The starting design was a 67-residue minibinder with two helices and a short C-terminal tail, set against a DinB family protein from Chitinophagales.

Target sequence: MKITPPAIEEYPEYFNKYISKVRGEPITELTQGLKKISRLISKQNKKQLAYRYAEGKWNIKEILVHLMDAERVFCYRALRFARKDETPLPSFDENVWVPNSLAGYRKIKSIMEEYAAVRNATTALFSNMDDVMFNCSGIANGRQISVRSILYTICGHELHHIEIIKERYLSF

Starting binder: QLTVDELEQILKALFKQLRILKKRARKAAGKDDEEAKRLQELAAIVMQQIQAVDAQEEALSRGAFSQ

The two are predicted to dock like this:
Amino acid sequence: MKITPPAIEEYPEYFNKYISKVRGEPITELTQGLKKISRLISKQNKKQLAYRYAEGKWNIKEILVHLMDAERVFCYRALRFARKDETPLPSFDENVWVPNSLAGYRKIKSIMEEYAAVRNATTALFSNMDDVMFNCSGIANGRQISVRSILYTICGHELHHIEIIKERYLSF
Amino acid sequence: QLTVDELEQILKALFKQLRILKKRARKAAGKDDEEAKRLQELAAIVMQQIQAVDAQEEALSRGAFSQ
């Protein structure tokens, strides 16, 4: 089955900044994204991982935990909508979740092991969906979004944060 | 009043400038230490600009996934 980008009416306009970043087949993007971010992180020392470019901003460990939190939430939304569960789902507040994760106290190896496990579960979930499931939608944070849009958002959200890490956290 | 997108473009430009200044400071270190120090001071000024623009962008954008 071929997964194609969602139509613009399938998702809130806000998500287009993430969805539009995805150029390839999204399941392949998930696998290649894990390799890309793992390679990027493997090159960073303790000082680089703890660096914050401004007061109140996350360090790299916190960004990685945020990526896992969002991926889990989006997978949960996709799961429910693919099961035709029409119950509206809540938002989450990353500015509450990240400080409560204690990411800074974790070893980077532990974080990356969890990251890979989350990604493997995501890949398995979407790889076993059909066209009917990808066309399902539901309400999250008061806004309609399709399962296909969620998959593309997961991919693009990772690409966005890889750009942020490269632009703001590395090369110094 | 600048939009979030415009503030993000400004941040991208400021980080590019910061990278250039820090790279030049590293190249000058050990060869022209006065120039290296001057470049580090300019980088600190650019970092202050980054902090100001970032605070403005954060106040407008408020957590993308909390929506």

On binder helix 1, E8 and K12 formed salt bridges with target K17 and E167, while F15 lay against target Y53 and R168. Helix 2 presented D54 and E58 to target K57, and the tail placed F65 among target F15, Y18, F74 and H157. All structures and outcomes here are computed predictions, and real binding may differ.

## Step 1: Q17E

Binder Q17, in helix 1, had no stable contact with the target. Changing it to glutamate left the prediction about level, and the baseline stood. E17 also found no partner, which probably explains why the added charge mattered little.

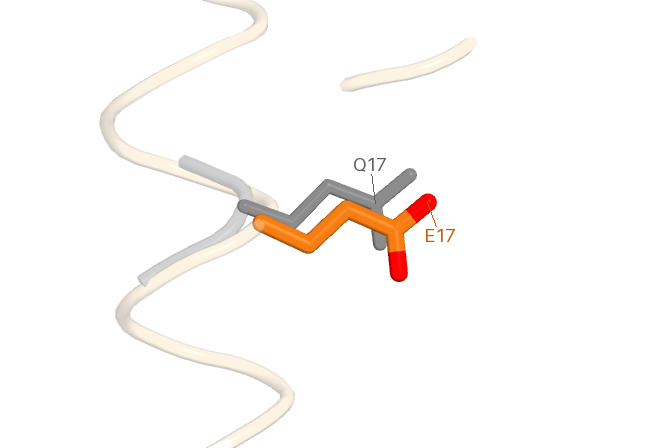
Q17E, with the old side chain gray and the new one orange; target residues, blue in other close-ups, are too distant to appear. Only one of the repeated predictions is pictured each time, with dashes for its possible hydrogen bonds; some don't hold up in repeat predictions, and the text doesn't count them.

## Step 2: D54E

In helix 2, D54 hydrogen-bonded to target Y53 and paired with K57. Glutamate brought a predicted gain and entered the baseline. E54 kept both partners and added a salt bridge to target R168, plausibly through the reach of its extra methylene. The binder also shifted, bringing its V4 against target K17 and its M47 against target Y53 and A54.

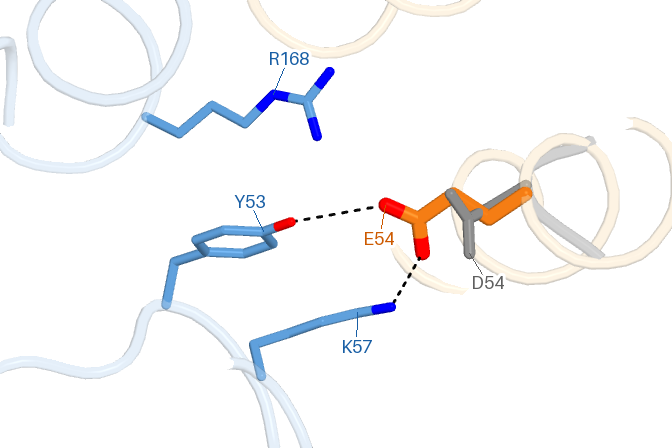
D54E beside target Y53, K57 and R168, with the old binder superposed on the new pose.

## Step 3: D5N, L11A, K22R, E57S

Binder D5 had no regular partner, L11 grazed target R168, K22 rested on target F172, and E57 paired with target K17. The variant came out behind in the prediction and was dropped. It could not be placed reliably, so no contacts explain the loss.

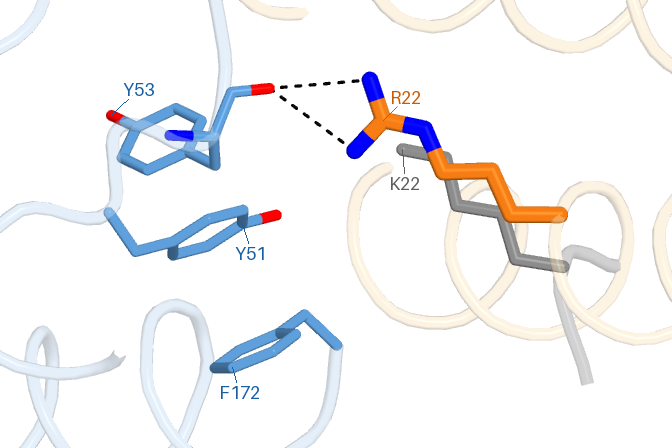
K22R with target Y51, Y53 and F172.

## Step 4: K22D, A64N, F65L, Q67E

Binder K22 touched target F172, and A64 skimmed target N141. In the tail, F65 sat among target H66, A70, F74, F92 and H157, and the Q67 backbone bonded to target Y18. A predicted loss followed, and the baseline was kept. Of the new residues, only E67 held a contact, with target S91. Vacating the largely aromatic pocket was a likely cost, although no change was isolated.

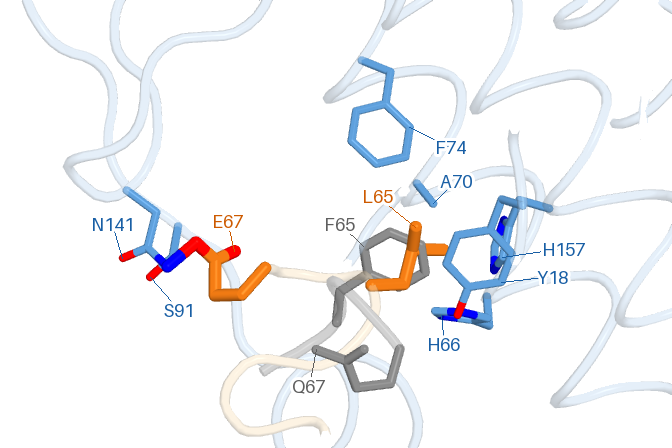
Q67E and F65L with target Y18, H66, A70, F74, S91, N141 and H157, the old binder overlaid on the new pose.

## Step 5: F15L

The ring of binder F15 lay against target Y53 and R168. Leucine caused a large predicted loss and was discarded. No dependable pose emerged, suggesting that a smaller, branched side chain could not replace the flat aromatic face.

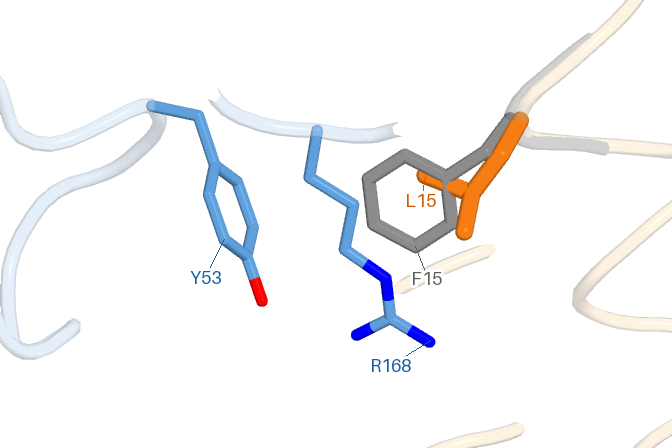
F15L near target Y53 and R168, with the variant superposed on the earlier pose.

## Step 6: D5M, F15W

Both changes fell in helix 1, where D5 lacked a lasting contact and F15 met target Y53 and R168. The pair came out ahead in the prediction and was carried forward. M5 reached target K17, while W15 kept the old contacts and added target F172. The broader ring probably suited this patch, but methionine may share the credit.

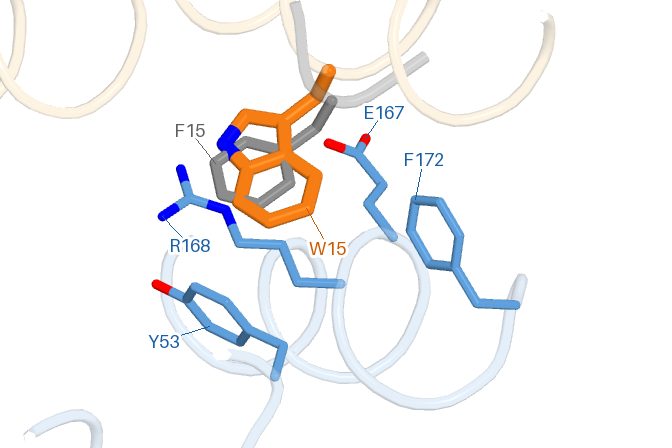
F15W with target Y53, E167, R168 and F172.

## Step 7: A64N, F65G, S66I, Q67R

Binder A64 rested on target Y14, and F65 occupied the pocket around target Y18, F74 and H157. Binder S66 brushed target E94, and Q67 had no steady partner. The result was a predicted gain, and all four changes joined the baseline.

I66 took over the pocket and bonded through its backbone to target Y14, while N64 hydrogen-bonded to target N141. R67 met target W58, paired with E94 and bonded to N95, with backbone bonds to target H66, H157 and H161. The rearranged tail seemed to keep the pocket filled while adding polar anchoring.

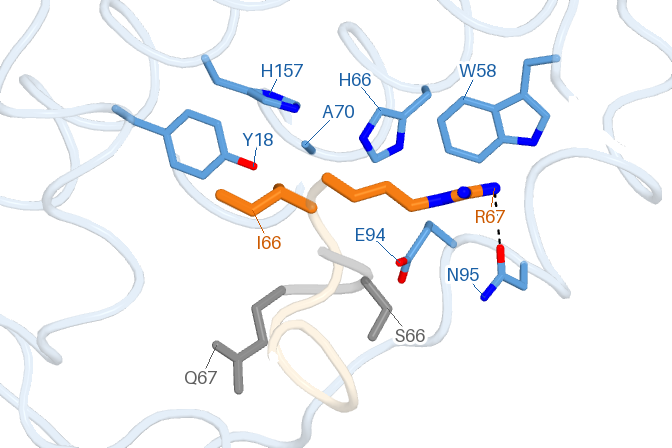
Q67R and S66I with target Y18, W58, H66, A70, E94, N95 and H157, the old binder overlaid on the new pose.

## Step 8: E54A, E57L

On helix 2, E54 engaged target Y53, K57 and R168, and E57 paired with target K17. This variant fell far behind in the prediction and was not kept. Neither replacement held a contact, consistent with these basic target residues favoring acidic partners.

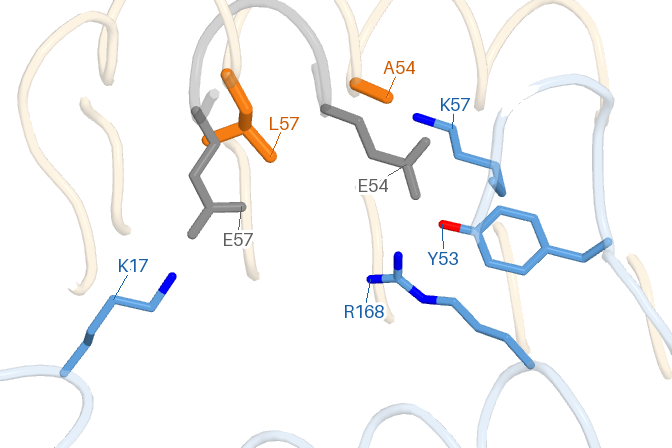
E54A and E57L with target K17, Y53, K57 and R168.

## Step 9: E8D, A29K, Q51L, S61A

Binder E8 paired with target K17, and A29, between the helices, had no stable contact. In helix 2, Q51 grazed target A54 and S61 touched target Y14. Together the changes gave a predicted gain and became the baseline. D8 kept the salt bridge, A61 stayed on target Y14, L51 settled against target A54, and K29 remained free. Binder E58 also regained target K57, and N64 switched its hydrogen bond to target R143. Better nonpolar packing may have helped, but the contributions were not separable.

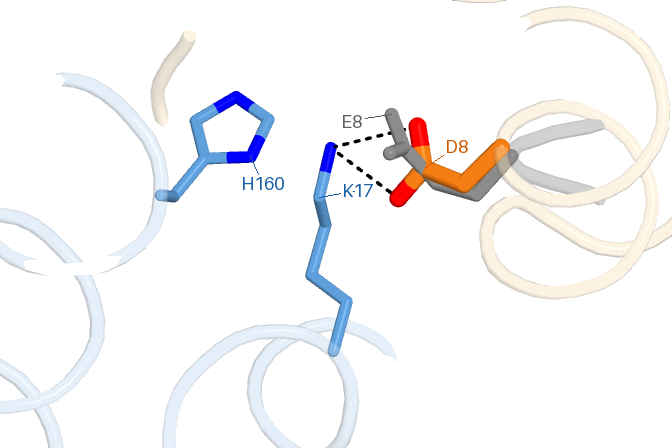
E8D with target K17 and H160.

## Step 10: W15Y, L51I

Binder W15 spanned target Y53, R168 and F172, while L51 met target A54. The predicted loss was large, so neither change was retained. I51 preserved its contact, whereas Y15 traded target Y53 for E167. The smaller ring may have covered the patch less well, though β-branched isoleucine could also have strained helix 2.

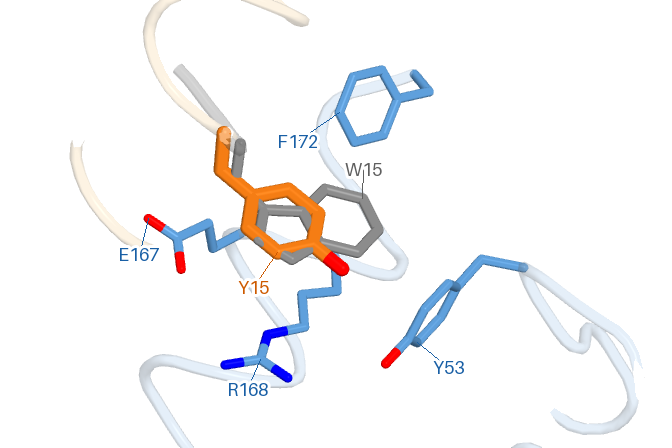
W15Y with target Y53, E167, R168 and F172.

## Step 11: E54V, I66V

Binder E54 linked target Y53, K57 and R168, and I66 filled the aromatic pocket. The two valines came out far behind in the prediction and were set aside. V54 only skimmed the former partners, and V66 stayed in the pocket but lost target H66, A70 and F92. Missing salt bridges and reduced bulk could both have contributed.

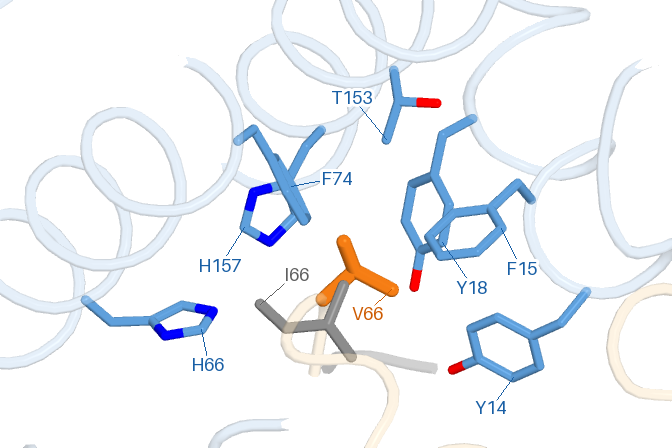
I66V with target Y14, F15, Y18, H66, F74, T153 and H157.

## Step 12: A36E, A59E

Neither of these helix 2 alanines made lasting contact with the target. The prediction was essentially unchanged, and the baseline remained. The glutamates were likewise unengaged, suggesting that these sites tolerated charge because they lay outside the interface.

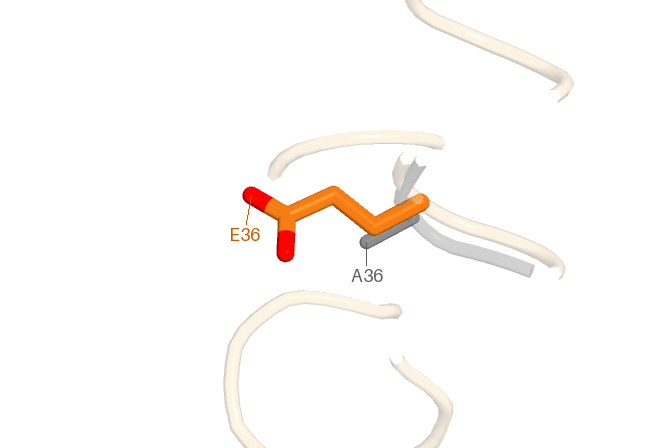
A36E, with no target residue near enough to draw.

## Step 13: E58K, R62N

Late in helix 2, E58 paired with target K57 and R62 lightly touched target N95. The changes produced a predicted loss and were dropped. K58 merely grazed target N95, and N62 had no steady partner. Charge reversal near target K57 was a plausible cost, but either change could have been responsible.

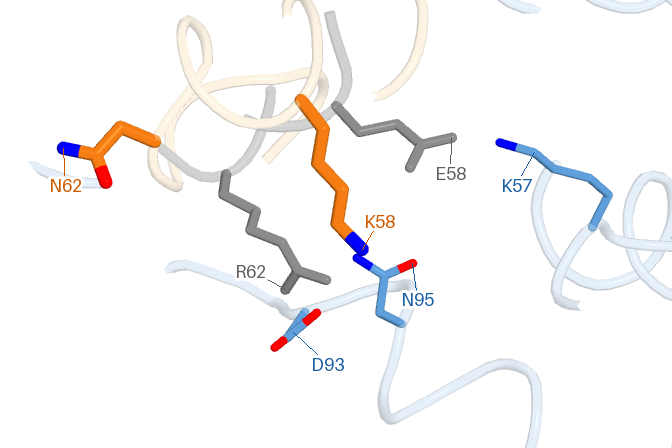
E58K and R62N with target K57, D93 and N95.

## Step 14: E54R, L60G

Binder E54 held target Y53, K57 and R168, while L60 brushed target Y14. A large predicted loss left the baseline in place. The variant had no reliable placement. Arginine probably repelled the basic target residues, and glycine may have loosened the helix.

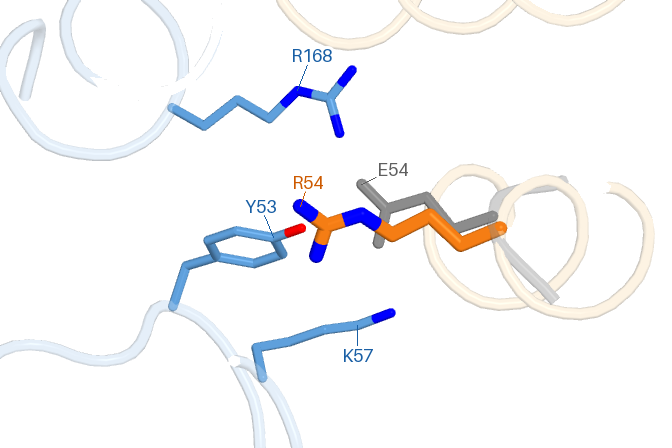
E54R near target Y53, K57 and R168, with the variant superposed on the earlier pose.

## Step 15: R67W

The binder's terminal R67 lay against target W58 and E94, bonded to N95, and made backbone bonds to target H66, E94, H157 and H161. Tryptophan came out behind in the prediction and was not adopted. W67 turned toward target Y18, F74 and F92, and its backbone bonded to target R77. The new packing apparently did not repay the lost polar network.

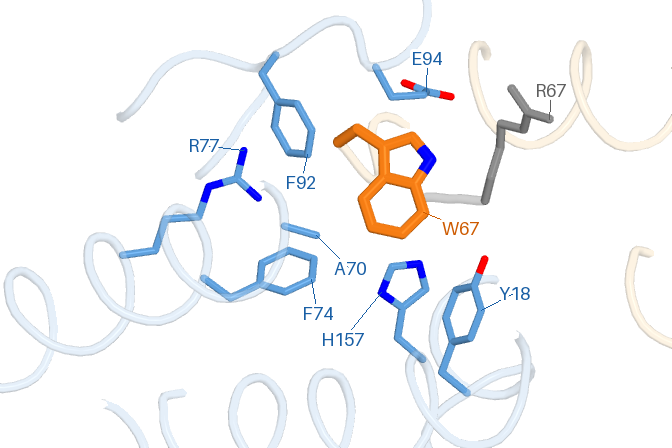
R67W with target Y18, A70, F74, R77, F92, E94 and H157, the old binder overlaid on the new pose.

## Step 16: N64E

At the end of helix 2, N64 touched target Y14 and hydrogen-bonded to R143. Glutamate led to a predicted loss, so asparagine stayed. E64 contacted both residues, with a backbone bond to target R143 but no salt bridge. Binder I66 lost its backbone bonds to target Y14 and Y18, suggesting a less well seated tail.

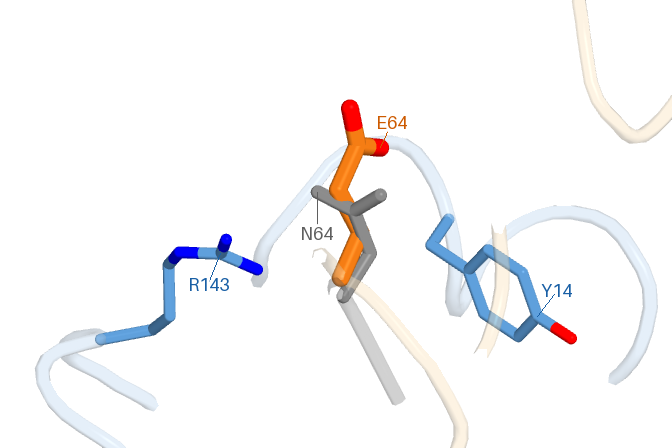
N64E with target Y14 and R143.

## Step 17: E57D, E58Y, R62Y, G65M

Binder E57 and E58 paired with target K17 and K57, respectively. R62 grazed target N95, and G65 skimmed target Y14, F15 and N141. The prediction put this variant far behind, and it was discarded. D57 kept its salt bridge, Y58 lost the other, and Y62 had no stable contact. M65 lay against target F15, A140 and N141. Lost charge pairing or a stiffer tail might account for the result.

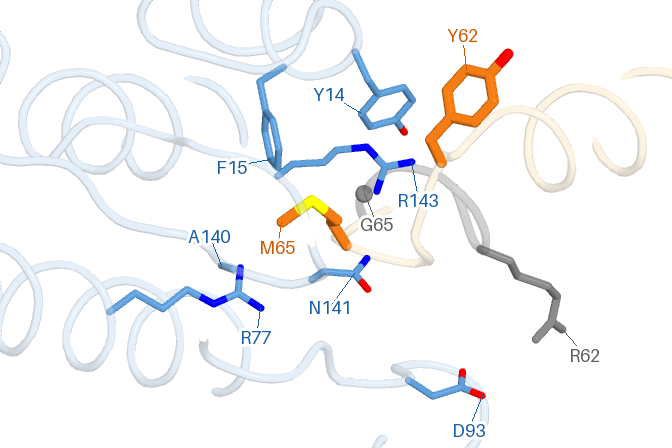
G65M and R62Y with target Y14, F15, R77, D93, A140, N141 and R143.

## Step 18: R62N

Binder R62, in only glancing contact with target N95, was here changed alone. The outcome was a predicted loss, and arginine was retained. N62 found no partner, binder E58 left target K57 for N95, and binder N64 lost its packing against target Y14. The effect therefore seemed indirect, and the loss in step 13 need not have come from E58K.

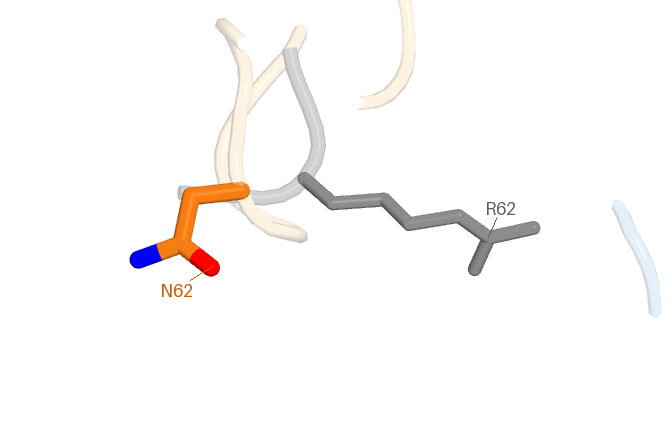
R62N, with the old binder superposed on the new pose and no target residue near enough to draw.

## Step 19: W15F, R26A, I66V, R67G

Binder W15 covered target Y53, R168 and F172, and R26 brushed target F172. In the tail, I66 filled the pocket and R67 held its polar network. The set gave a large predicted loss and was not kept. Binder F15 no longer reached target F172, A26 was unengaged, and V66 touched less of the pocket. G67 offered only backbone bonds to target R77 and F92. Shrinking several anchors together was the likely cause.

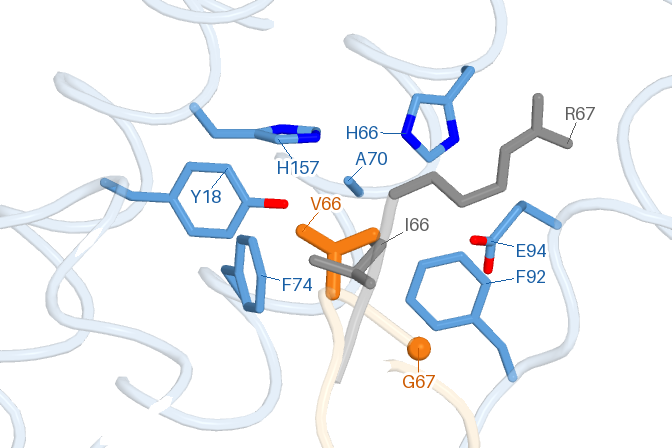
I66V and R67G with target Y18, H66, A70, F74, F92, E94 and H157.

## The resulting design

The best design was the baseline set in step 9, which came out far ahead of the start in the prediction and had a confidently modelled interface. It carried D5M, E8D, F15W, A29K, Q51L, D54E, S61A, A64N, F65G, S66I and Q67R.

Final binder: QLTVMELDQILKALWKQLRILKKRARKAKGKDDEEAKRLQELAAIVMQQILAVEAQEEALARGNGIR

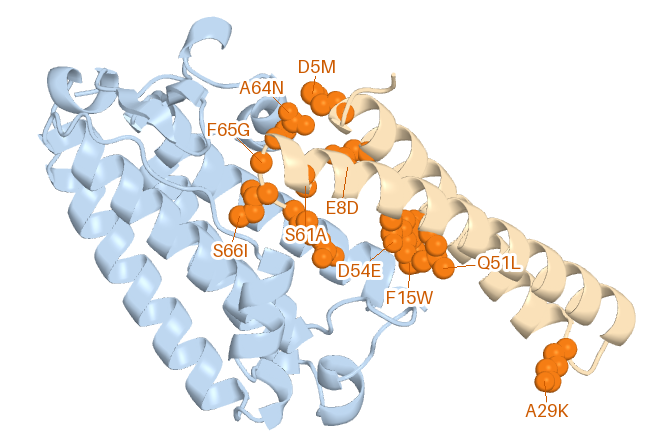
The final complex, with the target pale blue, the binder pale orange and side chains that differ from the start as orange spheres.

Along the helices, the predictions favored a broad aromatic side chain at binder position 15, with tryptophan covering target Y53, R168 and F172. They favored glutamate at 54, long enough to reach both target K57 and R168. Acidic residues at 8, 57 and 58 paired with target lysines, and nonpolar residues at 5, 51 and 61 added packing, although none of these was tested alone.

Near the C-terminus, the predictions favored arginine at binder position 62, asparagine at 64, and a tail combining glycine at 65, pocket-filling isoleucine at 66 and arginine at 67 beside target E94 and N95. Single changes argued against leucine at 15, asparagine at 62, glutamate at 64 and tryptophan at 67. Combined changes also suggested avoiding a nonpolar or basic residue at 54, a smaller ring at 15, and a tail that leaves the target's aromatic pocket underfilled.